# Fitting a nanobody to a TetR family regulator

A surface that mixes oily and charged groups poses a chemical problem: a binder must cover the hydrocarbon while leaving each polar group either a partner or access to water. This site on a bacterial TetR family transcriptional regulator is such a surface, with aromatic and aliphatic side chains lying among carboxylates and exposed backbone.

Target sequence: MGETRAAASAASKPARARNRRGEGGRLREDIIAAAVELLDETGDERAITLRSVARRVGIAAPSIYPHFPDQPAIMLAVVRREFAELERMLLSAVERAGDDPRERLFAICDTYLAFAQSHPERYRTMFGGLWMPNLGDSSLTETDLSTLGSETMGVLVDALGACVAAGQAASTDPFADAVALWLGLHGLAHQRAVTRAFPWPDDIADRVITALAHLNDA

Starting nanobody: QVQLQESGGGLVQAGGSLRLSCTTSGFIFSNYYYSWFRQAPGEEREFVGVITAARGPTYYADSVKGRFTISRDNAKNTFYLQMNSLKTEDTAVYYCAAFLVNMALMQETQYWGQGTQVTVSS

Backbone model:
Amino acid sequence: MGETRAAASAASKPARARNRRGEGGRLREDIIAAAVELLDETGDERAITLRSVARRVGIAAPSIYPHFPDQPAIMLAVVRREFAELERMLLSAVERAGDDPRERLFAICDTYLAFAQSHPERYRTMFGGLWMPNLGDSSLTETDLSTLGSETMGVLVDALGACVAAGQAASTDPFADAVALWLGLHGLAHQRAVTRAFPWPDDIADRVITALAHLNDA
Amino acid sequence: QVQLQESGGGLVQAGGSLRLSCTTSGFIFSNYYYSWFRQAPGEEREFVGVITAARGPTYYADSVKGRFTISRDNAKNTFYLQMNSLKTEDTAVYYCAAFLVNMALMQETQYWGQGTQVTVSS
């Protein structure tokens, strides 16, 4: 009778009100959380299976199907959760940075790079595409995949747009330049992870951000 | 999948106003960015403005700021370009576009309308 670790601390009644009463949202979240734990432990999305997730949650494997018809559906939910978490981190950095749009933009970019450095397995899963199936080989559709990270991108677009509105950036197309800036940040995040011994310029992140956002001198 | 159709173009006197509409084949999704571009004869396509995801702000090119306004009507799957204080240099074919960024696959998908002519006479 292996209860989840969340239930292990209490000598109270059998634990959380089980999702058995038709509360599919709670069970769905437990499944996603278990998949994230497995990903953190293994570093490999292929270790995440309906069976392994069900075992981690403490449910029978068929109980997964109402929520996730296959492994790619689980991985999509994991990746969506990670992008939502990244979005929250970026928005929090904006709030802490105060009201200066330039400082907000740097806070976003620095937080993005710090996330990639602190969570390399999550970053690889979110941006590597290796977990994604060929269309037609799973329950996932083109529409399911088409919006990944769009809200997270929106934080960067809004921050660059605010810099332009304040006269701090010379961008004539803030959406296109925000995409370019994100690609630059991604390239830097990836290369730092694979070439740690390389003597990166101390200001390389600032150089990338300033150039791609078209920032004016302060 | 997504199809865009502009309407509302035509001839207008300088100083006048015109409203362009862009109707989508579906409904406006919160994840899409909707934009207007224009192209005068012999010139490159020029960014006019964008309305970002759901609750994001709008952004405009300096040449139209203060005169043009983008808005949307989700119930009608339509977004608009309100053009005020029109100048002869605003004469162009106007295109609506929708953009979707997939950060996980590092892909941008673009959908473009066919264009509508706006002519501003002096």

All structures and effects on binding here are computed, and none has been tested by experiment. Numbering is sequential along each chain and follows no antibody scheme. Substitutions always refer to the binder, and each variant is built on the best design so far and compared with it.

The binder starts with its CDR3 loop against hydrophobic target residues, including Phe83, Met153, Phe175 and Trp182. CDR1 meets the helix around target Ser150 and Gly154, and CDR2 lies over target Asp158.

## CDR3 and the hydrophobic face

We begin with p.Phe99Pro, which is predicted to reduce binding. Binder Phe99 rests against target Phe175, whereas the proline variant cannot be placed reliably on the target. Proline has little reach, lacks a backbone NH and restricts the chain, so it may both forfeit the contact and distort CDR3.

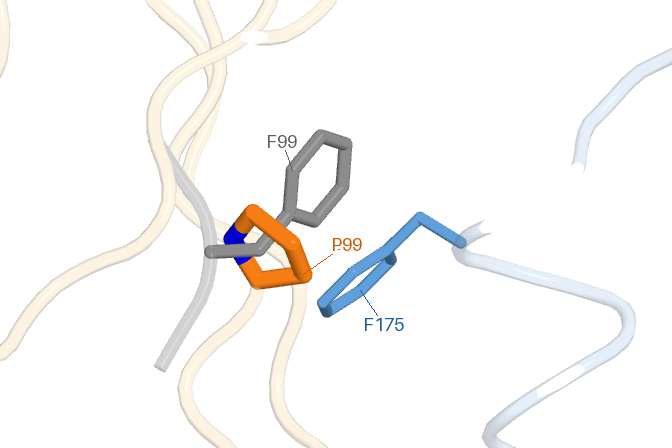
The p.Phe99Pro substitution beside target Phe175, with the old side chain in gray, the new one in orange and the target in blue. Each close-up shows one of several predicted models, with close polar atoms joined by dashes; the discussion ignores those that don't recur across predictions.

The binder is altered by p.Asn31Asp, p.Tyr59Ala and p.Met103Leu, and its predicted grip loosens. Beforehand, binder Asn31 touches target Thr147 and Ser150, and binder Tyr59 hydrogen-bonds to target Asp158. Binder Met103 sits in a pocket formed by target Phe83, Phe127, Gly149, Thr152, Met153 and Trp182. The variant gives no dependable structure, and we cannot separate the added charge, the removed phenol and the new branching as causes.

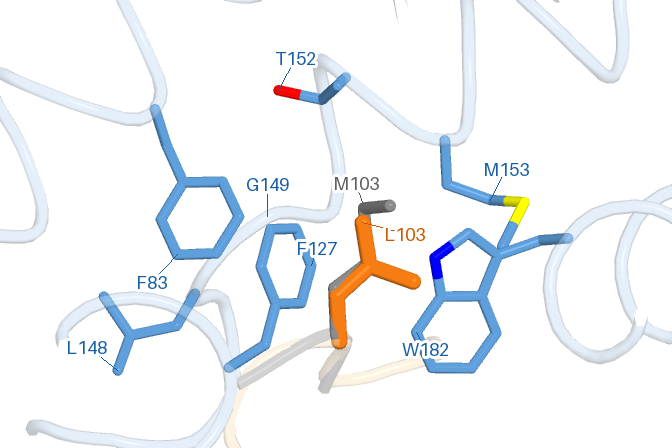
The p.Met103Leu substitution among target Phe83, Phe127, Met153 and Trp182.

Against the target, the p.Leu105Phe variant is predicted to perform worse than the starting design, which is still the best so far. Binder Leu105, in CDR3, leans on target Met132. With phenylalanine the binding geometry is uncertain, so the idea that its rigid ring fits poorly remains an inference.

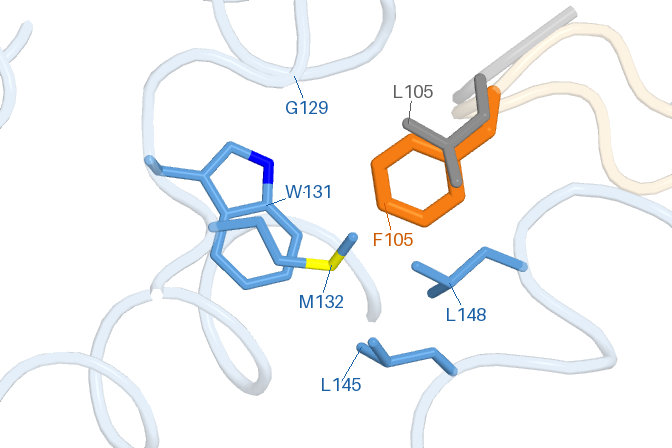
The p.Leu105Phe substitution near target Trp131, Met132, Leu145 and Leu148.

Introduced into the starting design, p.Glu108Val produces a large predicted gain in binding. Binder Glu108, in CDR3, only grazes target Phe175, while valine settles against both Phe175 and Val179. A carboxylate is costly to strip of water beside such oily groups, so exchanging it for hydrocarbon plausibly removes a penalty and adds packing. Binder Met106 loses its contact with target Phe127, apparently a tolerable price. We carry Val108 forward.

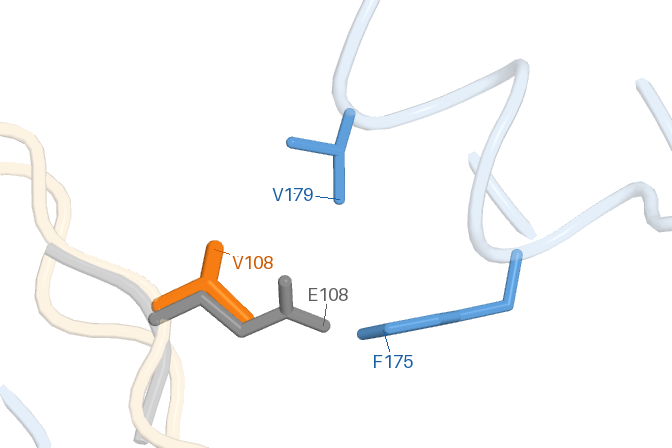
The p.Glu108Val substitution beside target Phe175 and Val179.

Modeling suggests that p.Met103Val greatly loosens binding relative to the new best design. The binder's methionine reaches target Phe83, Phe127 and Trp182 while its backbone bonds to that of target Leu148. No trustworthy complex emerges with valine, which is short, branches close to the backbone and probably leaves the pocket underfilled.

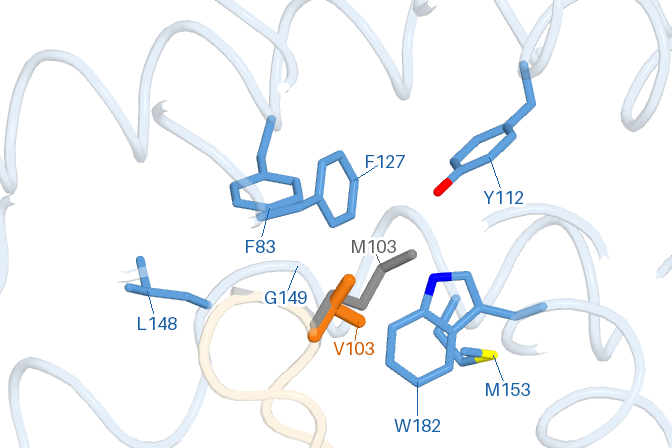
The p.Met103Val substitution among target Phe83, Tyr112, Phe127, Met153 and Trp182.

## CDR2 beside target Asp158

With p.Pro57Asn, predicted binding goes up. Binder Pro57 lies against target Asp158 but cannot donate a hydrogen bond. Asparagine keeps the contact and supplies that bond, and binder Tyr59 recovers a bond to the same aspartate seen in the starting design. Better pairing of the carboxylate is a likely reason for the gain, and Asn57 is kept.

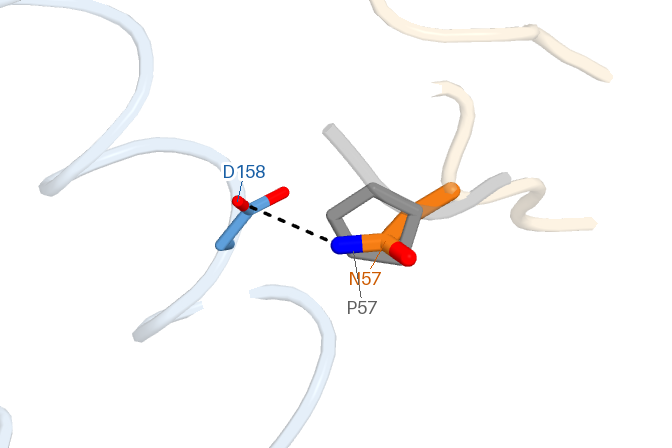
The p.Pro57Asn substitution next to target Asp158.

## The CDR3 pocket and its rim

Next comes p.Phe99Met, and the prediction is essentially unchanged binding. Methionine meets target Phe175 as the ring does, and binder framework residue Phe47 picks up target Thr172. Taken with the proline result, this suggests that position 99 needs a hydrophobic side chain of some reach, aromatic or otherwise. Phe99 stays.

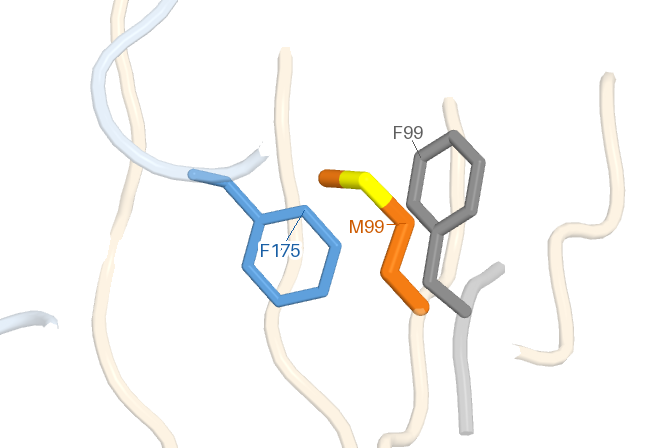
The p.Phe99Met substitution beside target Phe175.

Altering the binder by p.Met103Phe sharply weakens its predicted hold. The ring touches the same pocket residues as methionine and preserves the backbone bond to target Leu148. Nearby, binder Met106 gains target Leu183, while binder Ala104 loses a backbone hydrogen bond to target Gly128. These contacts do not explain so large a loss. Perhaps the pocket accepts a flexible chain but takes a rigid ring only under strain.

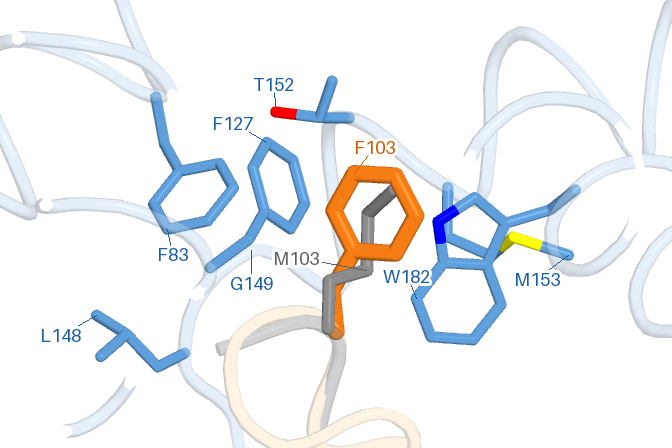
The p.Met103Phe substitution among target Phe83, Phe127, Leu148, Met153 and Trp182.

The p.Asn102Ala variant is expected to perform on par with the best design so far. Binder Asn102 hydrogen-bonds to the backbone of target Leu145; alanine touches target Ser146 instead, and binder Leu105 gains contact with that Leu145. The bond from binder Ala104 to target Gly128 disappears here too, so its loss alone is unlikely to explain the previous result. Alanine is not adopted.

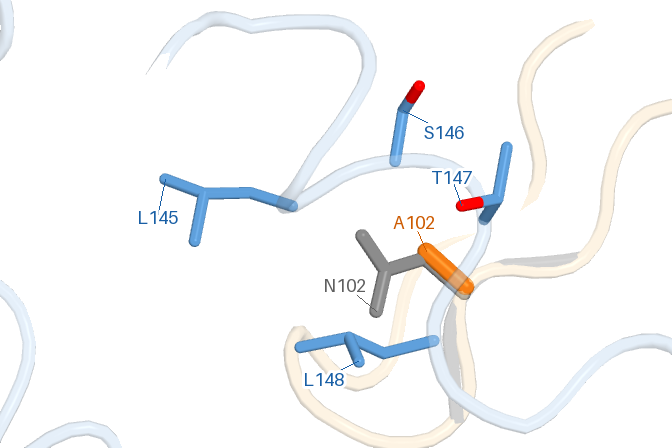
The p.Asn102Ala substitution near target Leu145, Ser146, Thr147 and Leu148.

Introduced together, p.Asn57Pro, p.Val101Lys and p.Asn102Asp produce a large predicted loss in binding. The nanobody docks differently. Binder Val101 lies on target Met153 and Phe175, but lysine forms a salt bridge with target Asp158. Binder residue 57 leaves that aspartate for target Asp99 and Arg104, and binder residue 102 gives up its bond to target Leu145 without finding a stable partner. A charge on the hydrophobic face may drive the shift, although this variant isolates no cause.

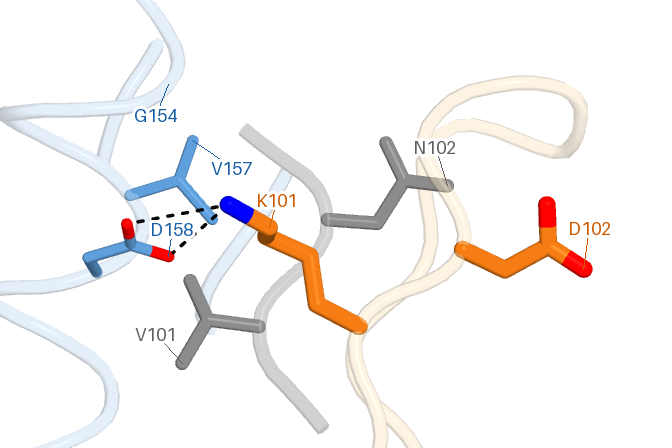
The p.Val101Lys and p.Asn102Asp substitutions near target Gly154, Val157 and Asp158, with the old binder laid onto the new pose.

## CDR2 along the target helix

The modeled complex suggests that p.Arg55Gly leaves binding about where it is. Binder Arg55 forms salt bridges with target Glu87 and Asp158, and glycine makes no lasting contact. Such bridges may only just repay the cost of dehydrating the charges and immobilizing a long side chain. The best design so far retains Arg55.

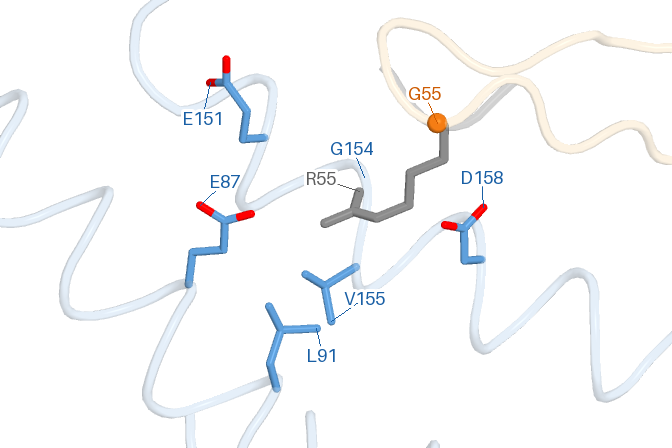
The p.Arg55Gly substitution near target Glu87, Leu91, Glu151 and Asp158.

With p.Tyr59Thr, computed binding rises. Binder Tyr59 bonds to target Asp158 and touches Gly161, whereas threonine keeps just the glycine contact. Elsewhere, the backbone of binder Asn31 gains a hydrogen bond to target Ser150. The local contacts do not account for the improvement, though a smaller side chain may let the binder seat better along the helix. Thr59 is carried forward.

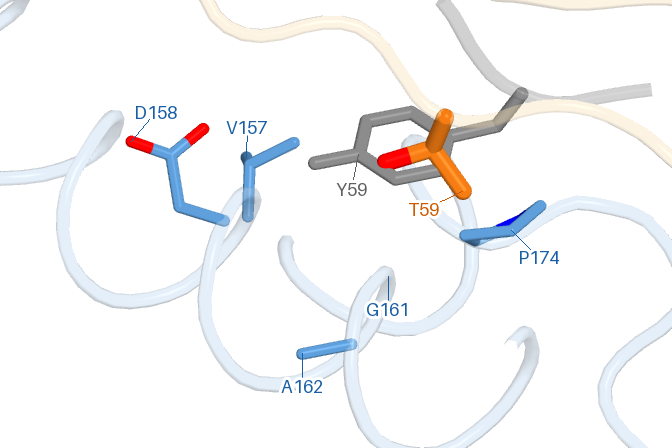
The p.Tyr59Thr substitution beside target Val157, Asp158, Gly161 and Pro174.

## The hydrophobic face and the loops around it

Consider p.Val101Gln, p.Met103Gln and p.Met106Val together: the prediction is greatly reduced binding. Beforehand, binder Val101 covers target Met153 and Phe175, binder Met103 fills the pocket, and binder Met106 meets target Trp182 and His186. The variant has no well-defined placement. Burying polar amides and shortening a side chain could each contribute, but their shares are unknown.

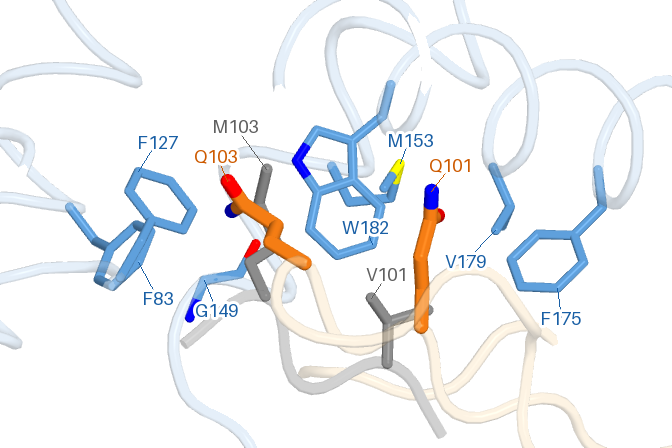
The p.Met103Gln and p.Val101Gln substitutions among target Phe83, Met153, Phe175 and Trp182, with the variant laid onto the earlier design's pose.

When CDR1 is altered by p.Tyr33Arg, the binder's modeled grip slackens. Tyrosine hydrogen-bonds to the target backbone at Ser150 and Gly154 and lies against Gly154, Val157 and Phe175. Arginine retains only the packing at Gly154. Binder Asn31, Asn57 and Leu100 also lose contacts, although binder Phe47 and Val101 gain some. The site appears to suit a ring that packs while presenting a hydroxyl to the backbone.

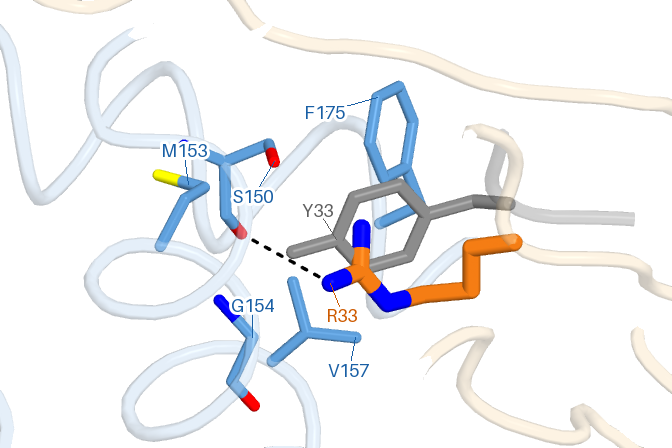
The p.Tyr33Arg substitution among target Ser150, Gly154, Val157 and Phe175.

Against the target, the p.Met106Phe variant is predicted to roughly match the best design so far. The CDR3 ring keeps methionine's contacts with target Trp182 and His186 and adds Phe127 and Leu183, while binder Arg55 gains a bond to the backbone of target Glu151. A broader footprint thus need not mean stronger predicted binding, and Met106 stays.

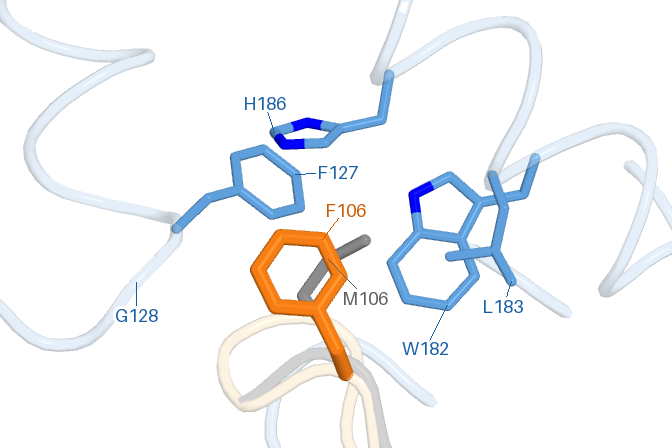
The p.Met106Phe substitution beside target Phe127, Trp182, Leu183 and His186.

Introduced into the best design so far, p.Tyr33Arg, p.Ala54Ser and p.Phe99Trp produce a predicted loss in binding. In CDR2, Ser54 turns a packing contact with target Glu151 into a hydrogen bond, and binder Trp99 still meets target Phe175. Binder Arg33 again forfeits tyrosine's backbone bonds and much of its packing. Since that substitution is unfavorable alone, it is the likeliest cause, and its companions do not rescue it.

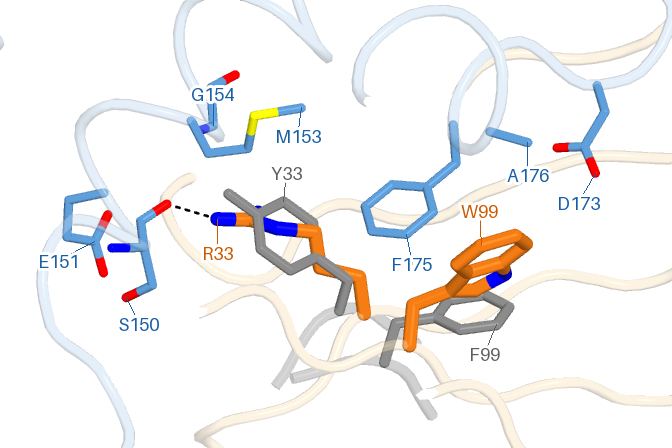
The p.Tyr33Arg and p.Phe99Trp substitutions near target Ser150, Gly154, Asp173 and Phe175.

The modeled complex suggests that p.Thr52Arg, p.Arg55Asn and p.Asn102Phe together tighten binding. In CDR2, Thr52 touches target Val157, whereas Arg52 lies on target Gly154 and forms salt bridges with Glu151 and Asp158. Binder Arg55, by now resting on target Leu91, gives way to an asparagine that bonds to target Asp158.

In CDR3, Phe102 trades the hydrogen bond to the target backbone for packing against target Glu142, Leu145 and Ser146. Binder Asn31 exchanges its bond to target Ser150 for one to Ser146, and binder Tyr33 loses its bond to target Ser150 and its packing at Gly154. Charge pairing and wider coverage of the rim may both help, but no substitution can be credited alone. All three are kept.

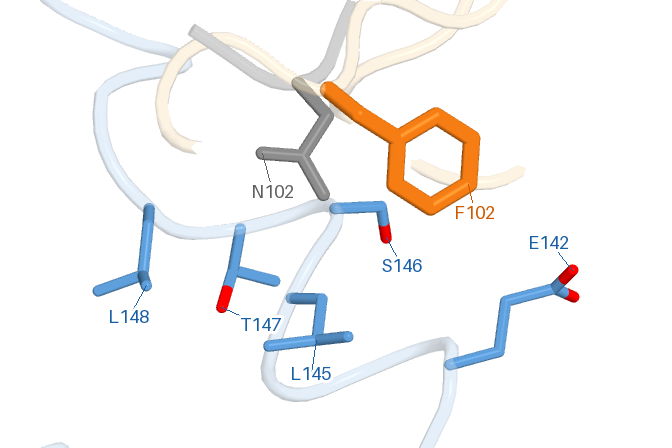
The p.Asn102Phe substitution near target Glu142, Leu145, Ser146 and Leu148.

## The whole interface

This last variant is the best overall and is predicted to bind far better than the start. It carries p.Thr52Arg, p.Arg55Asn, p.Pro57Asn, p.Tyr59Thr, p.Asn102Phe and p.Glu108Val.

Final nanobody: QVQLQESGGGLVQAGGSLRLSCTTSGFIFSNYYYSWFRQAPGEEREFVGVIRAANGNTTYADSVKGRFTISRDNAKNTFYLQMNSLKTEDTAVYYCAAFLVFMALMQVTQYWGQGTQVTVSS

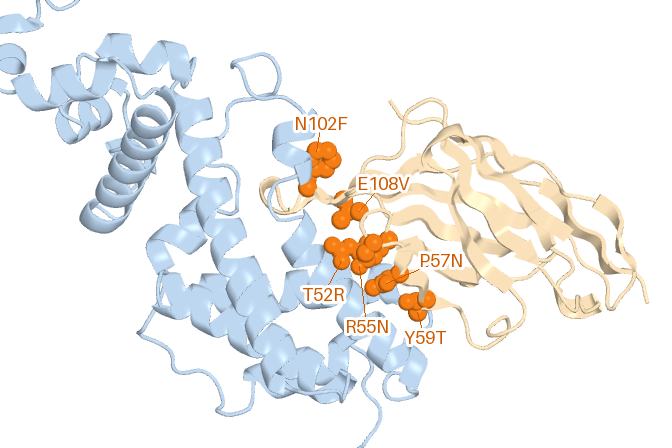
The final complex, with the target in pale blue, the binder in pale orange and the side chains that differ from the start as orange spheres.

The predictions favor a hydrophobic CDR3 of particular shape: flexible Met103 in the pocket, Leu105 against target Met132, and small, nonpolar Val108 beside target Val179. Binder positions 99 and 106 accept either methionine or phenylalanine, and position 102 tolerates varied neutral side chains. Binder Val101 seems best left nonpolar, though that evidence comes only from combined substitutions.

Along the target helix, they favor binder Tyr33 for its ring and hydroxyl, a compact Thr59, and a hydrogen-bond donor at position 57 facing target Asp158. Binder Arg52 and Asn55 complement the same acidic patch, but are supported only as a set with Phe102. The choices to avoid in the binder are proline at 57 or 99, arginine at 33, phenylalanine at 105, glutamate at 108, and a short branched or bulky aromatic side chain at 103.